Engineer: What surface does this nanobody cover on its target, a small protein of 8.6 kDa?

Target: MTKYLVEICTFHGPTRQRRWHRVHQGGSRVECQRWVEELVAVFPTEEEARRSFGLTRERARQVYRIRGVRA

Starting nanobody: QVQLVESGGGLVQAGGSLRLSCAASGRGFRFYDMGWFRQAPGKEREFVAAINNNGDSTYYADSVKGRFTISRDNAKNTVYLQMNSLKPEDTAVYYCAAKIPGPLTGDEEDYDYWGQGTQVTVSS

Modelled complex:
Amino acid sequence: MTKYLVEICTFHGPTRQRRWHRVHQGGSRVECQRWVEELVAVFPTEEEARRSFGLTRERARQVYRIRGVRA
Amino acid sequence: QVQLVESGGGLVQAGGSLRLSCAASGRGFRFYDMGWFRQAPGKEREFVAAINNNGDSTYYADSVKGRFTISRDNAKNTVYLQMNSLKPEDTAVYYCAAKIPGPLTGDEEDYDYWGQGTQVTVSS
């Protein structure tokens, strides 16, 4: 049995070491991909995306990853 | 974008309880991490409590642990703060705030959307 995690990348410490934080869990990679698209769609303009993600809408999709883990 | 409106504030005697509500309108409530902050007269705004987007993780300031409970109902687009064992030092304007999903922190600069606040006054 595999569950899927949506994780966001943050940067930590003076070396800005990459860290991943779970923000969602789903039953399939496709469901998790849809979840990320729906989140980004909440911010339909570049101004809204910059305010919330600090990035363009295209790059906002790229700060999330989907990782399969055995349940 | 999300808009936030707090309610439920008022005057209460020390030792009493209040429940604050934060009604969210606009798009995407289910994706936001939510927090409560407060500001007493002449003091800086301080963190109170936070809850992640699906409600399975919470984080509290030490001063309110065991007395306050944050919760959310995503079907009703609402966040709650149950405040028990209130003390005069809990007197403040309480603000609801929202941020994109990520680590739960008490850093107010991580929160992009804010309500107008609701006054809580605890008399001795």

Analyst: CDR1 lies along a target helix bearing Trp35, Glu38, Leu39 and Val42, and reaches Phe43 in the loop beyond. CDR3 stretches from a second helix, at Arg51, Ser52 and Phe53, to strands carrying Thr10, His21 and Val23, where CDR2 also touches. Numbering is sequential along each chain, with no antibody scheme. All structures and binding effects here are computed, not measured.

Engineer: With that design as the baseline, what does D112R in CDR3 do?

Analyst: It improves predicted binding and becomes the baseline. The binder's Asp112 makes a hydrogen bond to target Arg51 through its own backbone, whereas Arg112 bonds to the backbone of Arg51. Binder Pro101 also gains a backbone hydrogen bond to target Tyr64. Placing arginine beside arginine sounds unfavorable, but bonding to the backbone needs no opposite charge.

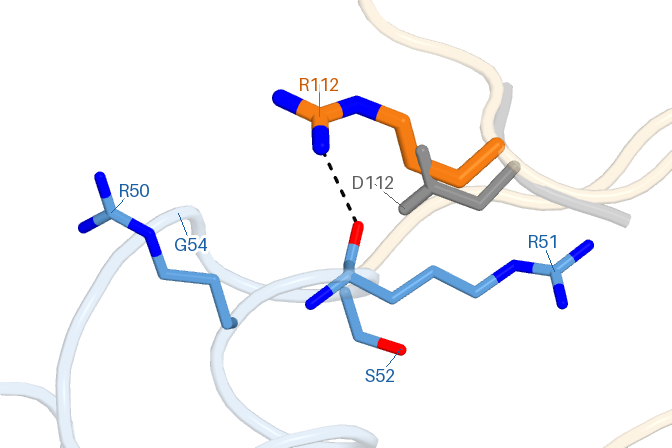
D112R near target Arg50, Arg51, Ser52 and Gly54, with the old side chain gray, the new one orange and target residues blue. These views use one predicted model apiece and draw its polar contacts as dashes; the text follows the consensus of the predictions, so the two can differ.

Engineer: What about G28P in CDR1?

Analyst: Predicted binding is greatly reduced. Gly28 only grazes target Val42, yet with proline the nanobody has no reliable placement. The loop may need a backbone shape that glycine allows and proline's ring forbids.

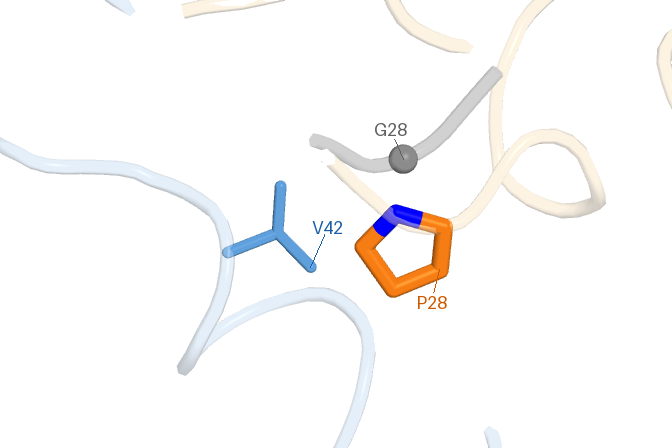
G28P beside target Val42.

Engineer: And R112G?

Analyst: That reduces predicted binding. The hydrogen bond to the target's Arg51 backbone disappears, and glycine makes no lasting contact, suggesting that the arginine side chain does useful work.

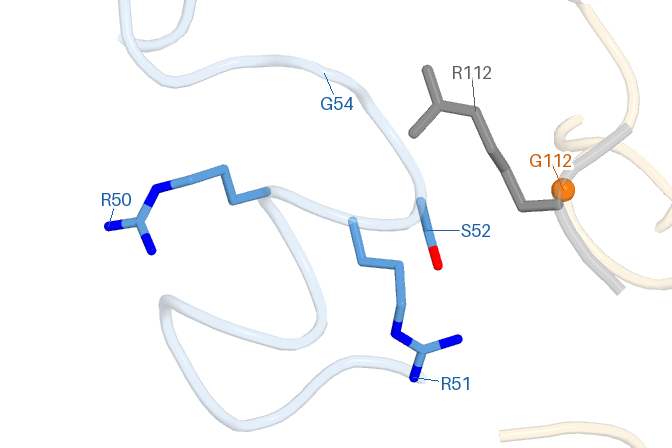
R112G near target Arg50, Arg51, Ser52 and Gly54.

Engineer: How does F31Y+L104F fare?

Analyst: Predicted binding is reduced. In CDR1, Tyr31 keeps the phenylalanine's packing against target Trp35, Glu38, Leu39 and Val42, and adds a hydrogen bond to Glu38. In CDR3, neither leucine nor phenylalanine at 104 holds a contact. These contacts don't explain the decline, and the pair leaves its source open.

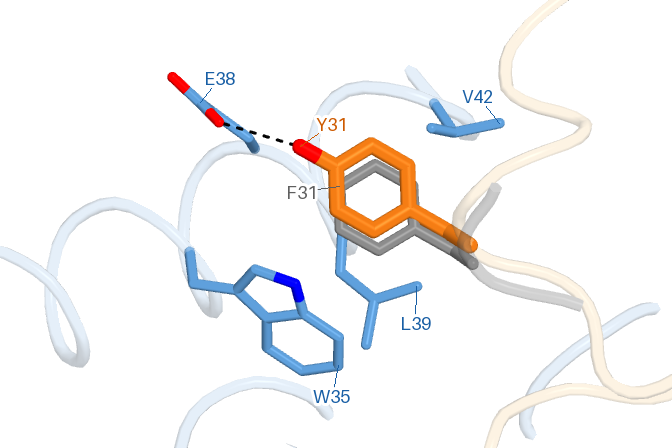
F31Y with target Trp35, Glu38, Leu39 and Val42.

Engineer: What happens with G102Y+R112Y, both in CDR3?

Analyst: There is a large reduction in predicted binding. Gly102 brushes target Ile8 and Val23, while Tyr102 packs against Ile8. Tyr112 rests on Ser52 in place of the bond to Arg51. Binder Asp56 gains a salt bridge to target Arg22, but binder Gln1 loses its packing on Glu48 and Tyr113 its hydrogen bond to Ser52. Either added ring could be shifting the fit.

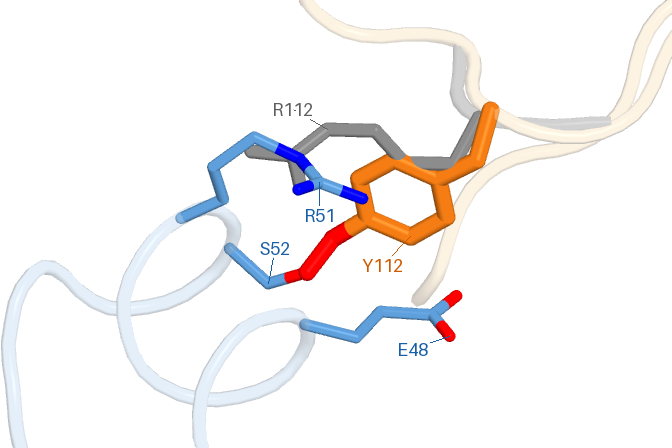
R112Y near target Glu48, Arg51 and Ser52, with the old binder laid onto the new pose.

Engineer: And N53S+Y113L?

Analyst: This variant has reduced predicted binding. In CDR2, Asn53 bonds to the backbone of target Val23, which the shorter serine no longer engages. In CDR3, Tyr113 packs against and hydrogen bonds to target Ser52, while leucine merely skims Arg51 and Ser52. Binder Arg112 also trades its Arg51 bond for packing on Ser52. Several polar links vanish together, so neither substitution can be singled out.

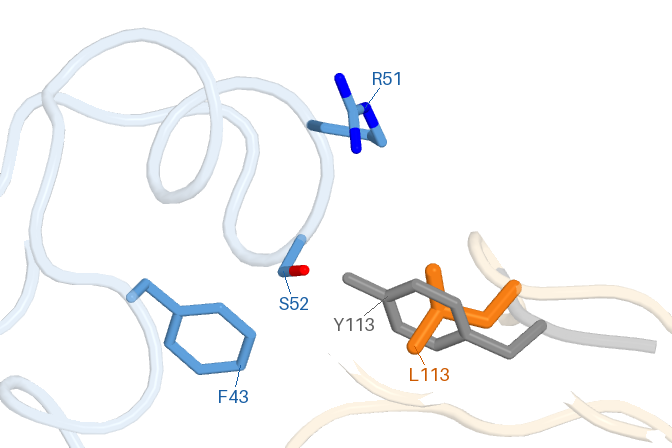
Y113L near target Phe43, Arg51 and Ser52.

Engineer: What does R27L do in CDR1?

Analyst: It reduces predicted binding. In this baseline, Arg27 lightly touches target Ala41, Val42 and Pro44, and leucine touches only Val42. The Asp56 bridge to target Arg22 appears and binder Tyr113 packs on Phe43, without compensating. Arginine's reach and charge may matter, since it pairs with target Glu48 in the starting model.

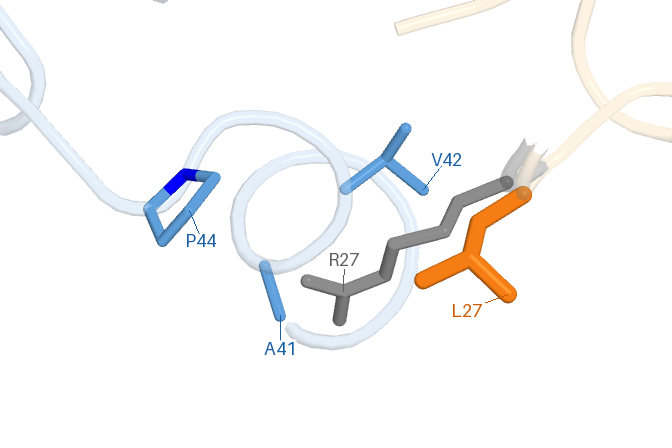
R27L beside target Ala41, Val42 and Pro44.

Engineer: How about F31L?

Analyst: Predicted binding is sharply reduced. Leucine still packs on target Trp35, Glu38 and Leu39 but misses Val42. Binder Gln1, Pro101 and Tyr113 also lose their respective links to Glu48, Tyr64 and Ser52. Hydrophobicity alone seems insufficient here: a broad ring spanning the helix may steady the whole interface.

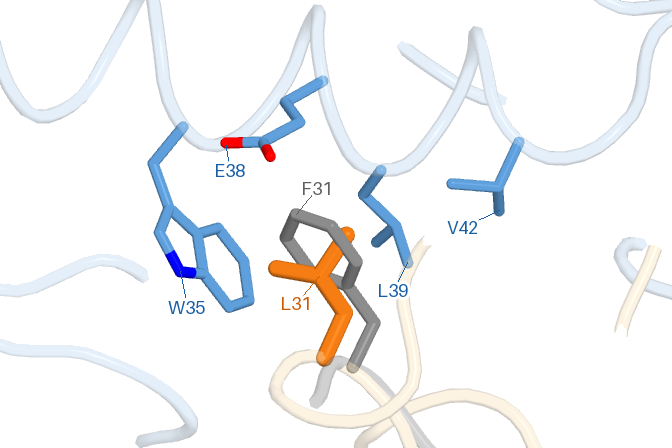
F31L with target Trp35, Glu38, Leu39 and Val42.

Engineer: And R30S+F31D?

Analyst: Predicted binding is heavily reduced, and no dependable bound arrangement emerges. The pair removes binder Arg30's salt bridge to target Glu38 along with the ring at 31. It also brings a negative charge toward Glu38 and its hydrophobic neighbors, plausibly compounding the loss.

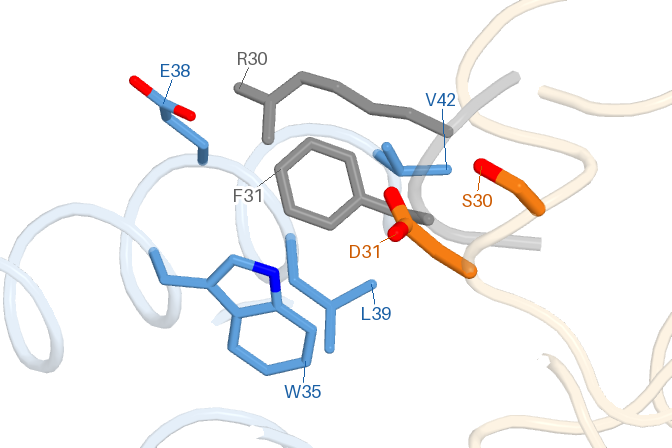
R30S+F31D with target Trp35, Glu38, Leu39 and Val42.

Engineer: What comes of F31G+Y32K?

Analyst: A large reduction in predicted binding, with the nanobody's position again uncertain. Phe31 covers the helix and Tyr32 packs on target Phe43. Glycine offers no side chain and lysine a flexible, charged one, so CDR1 probably loses much of its hydrophobic grip.

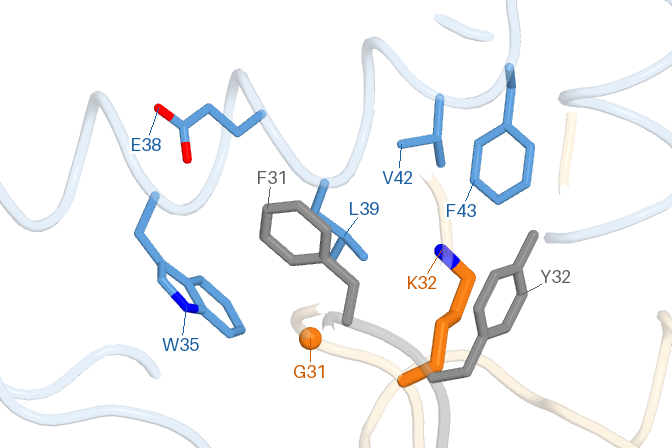
F31G+Y32K with target Trp35, Glu38, Leu39, Val42 and Phe43.

Engineer: Where does Y32V+G102Y land?

Analyst: Predicted binding is strongly reduced. Val32 only skims target Val42 and Phe43, where tyrosine packs on Phe43. Tyr102 presses on target Ile8 and Thr10, while binder Pro103 loses Thr10 and Phe31 loses Val42. Binder Gln1 moves from Glu48 to Pro44, and Arg112 packs against the like-charged Arg51. Both variants containing Tyr102 fare badly, hinting at crowding, though neither isolates it.

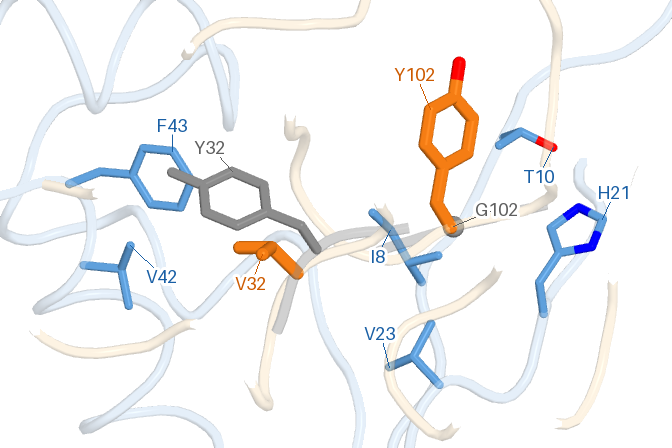
Y32V+G102Y with target Ile8, Thr10, His21, Val23, Val42 and Phe43.

Engineer: What about F31H?

Analyst: Histidine reduces predicted binding. It keeps the packing on target Trp35, Glu38 and Leu39 and bonds to the Trp35 backbone, but misses Val42. Binder Tyr32 picks up Val42, and Tyr113 packs on Phe43. The smaller, more polar ring appears to be only a partial replacement for phenylalanine.

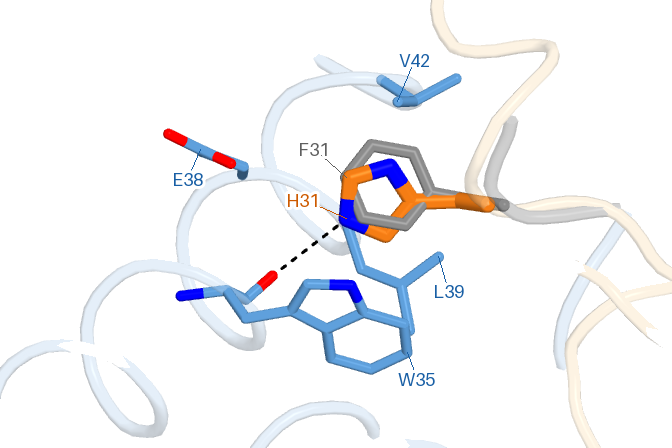
F31H with target Trp35, Glu38, Leu39 and Val42.

Engineer: And F31Y+I100V?

Analyst: Predicted binding is greatly improved, and this variant becomes the baseline. Tyr31 keeps all of phenylalanine's helix contacts and hydrogen bonds to target Glu38. In CDR3, Ile100 packs on target Ser52 and Phe53, and the smaller valine adds Phe43, perhaps by seating more closely. The Asp56 bridge to Arg22 forms, and binder Arg112 packs on Ser52. Since F31Y also appears in a variant with reduced predicted binding, and I100V is never tested alone, the credit belongs to the pair.

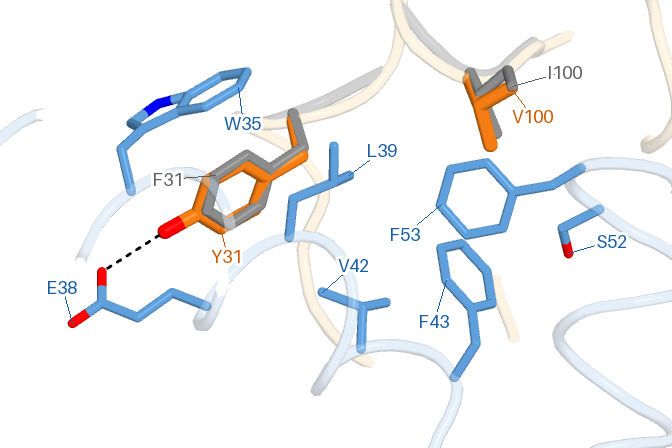
F31Y+I100V with target Trp35, Glu38, Leu39, Val42, Phe43, Ser52 and Phe53.

Engineer: From that baseline, what does Y31D+Y113G do?

Analyst: It greatly reduces predicted binding and leaves no trustworthy model of the complex. The binder gives up packing and a hydrogen bond on each helix, around target Glu38 and at Ser52. Aspartate may also repel Glu38, though the effects can't be separated.

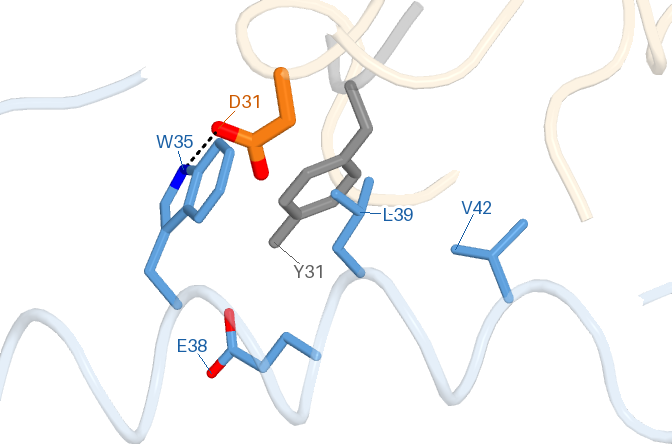
Y31D with target Trp35, Glu38, Leu39 and Val42.

Engineer: How does Y32I+Y113H compare?

Analyst: Predicted binding is reduced. Ile32 hardly reaches target Phe43, and His113 keeps the hydrogen bond to Ser52 without the packing. Binder Pro101 gains packing on Tyr64 and Gly102 a backbone bond to His21, but Arg27 loses Pro44, Tyr31 loses Val42, and the Asp56 bridge breaks. As with valine, the branched side chain at 32 seems a poor stand-in for a ring, although His113 may share responsibility.

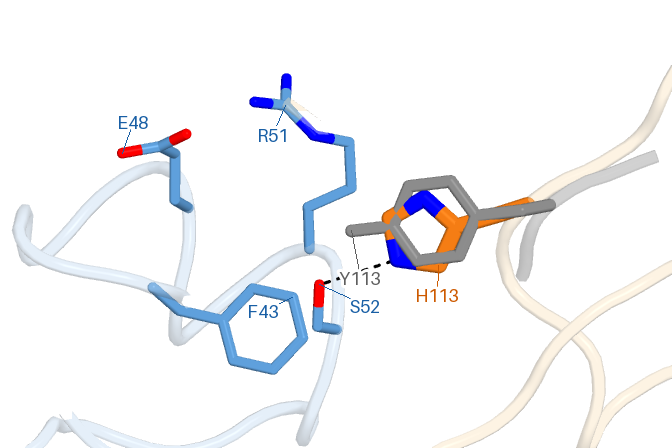
Y113H near target Phe43, Glu48, Arg51 and Ser52.

Engineer: And P103N in CDR3?

Analyst: Predicted binding is essentially unchanged, so the baseline keeps proline. Pro103 packs on target Thr10 and His21. Asparagine gives up Thr10 but both packs against and hydrogen bonds to His21, while binder Pro101 gains packing on Tyr64. It looks like an even trade.

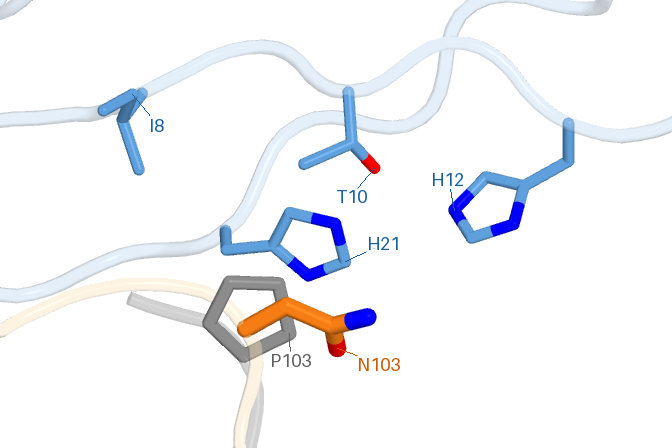
P103N near target Ile8, Thr10, His12 and His21.

Engineer: What does Y113E do?

Analyst: It leaves predicted binding about the same and isn't carried forward. Glutamate exchanges tyrosine's packing and hydrogen bond at target Ser52 for a salt bridge to Arg51. Binder Gly102 and Arg112 gain backbone hydrogen bonds to His21 and Arg51, respectively. These polar links apparently make up for the ring.

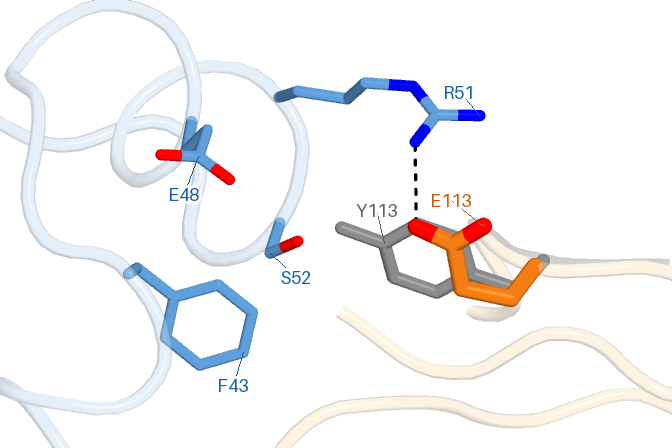
Y113E near target Phe43, Glu48, Arg51 and Ser52.

Engineer: And Y113W?

Analyst: Tryptophan reduces predicted binding. It packs on target Phe43 and Ser52 but lacks tyrosine's hydrogen bond, and binder Arg112 loses its packing on Ser52. Taken with glutamate, this suggests that a polar link matters more here than extra bulk.

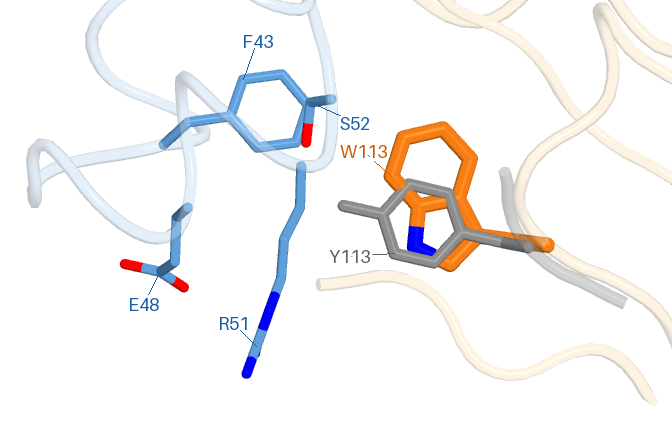
Y113W near target Phe43, Glu48, Arg51 and Ser52.

Engineer: Which design is best overall?

Analyst: The one carrying F31Y+I100V+D112R. Its predicted binding is greatly improved over the start, and its interface is modelled with confidence.

Final nanobody: QVQLVESGGGLVQAGGSLRLSCAASGRGFRYYDMGWFRQAPGKEREFVAAINNNGDSTYYADSVKGRFTISRDNAKNTVYLQMNSLKPEDTAVYYCAAKVPGPLTGDEEDYRYWGQGTQVTVSS

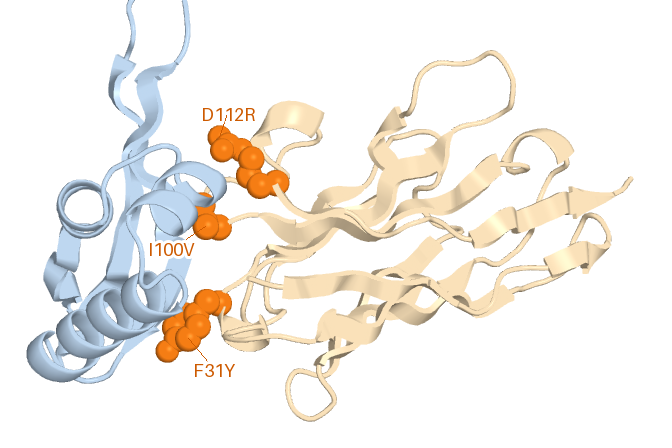
The final complex, with the target pale blue, the binder pale orange and side chains that differ from the start as orange spheres.

Engineer: So what does this target want from a binder?

Analyst: In CDR1, the predictions favor a six-membered aromatic ring at 31, spanning target Trp35, Glu38, Leu39 and Val42, and Tyr32 against Phe43. The best combination pairs Tyr31 with a compact Val100 on target Phe43, Ser52 and Phe53. Around this core, binder Arg27 and Arg30 meet target Glu48 and Glu38, while Asn53 bonds to the Val23 backbone and Asp56 pairs with Arg22.

In CDR3, they favor Pro101 against target Val23, Trp35 and Leu39, and Arg112 reaching the Arg51 backbone. Position 113 suits tyrosine bonding to Ser52 or glutamate pairing with Arg51, and 103 accepts proline or asparagine against His21.

They disfavor leucine at 27, proline at 28, leucine or histidine at 31, glycine at 112 and tryptophan at 113. On evidence from paired substitutions only, they also argue against aspartate or glycine at 31, removing the ring at 32, and putting tyrosine in place of Gly102.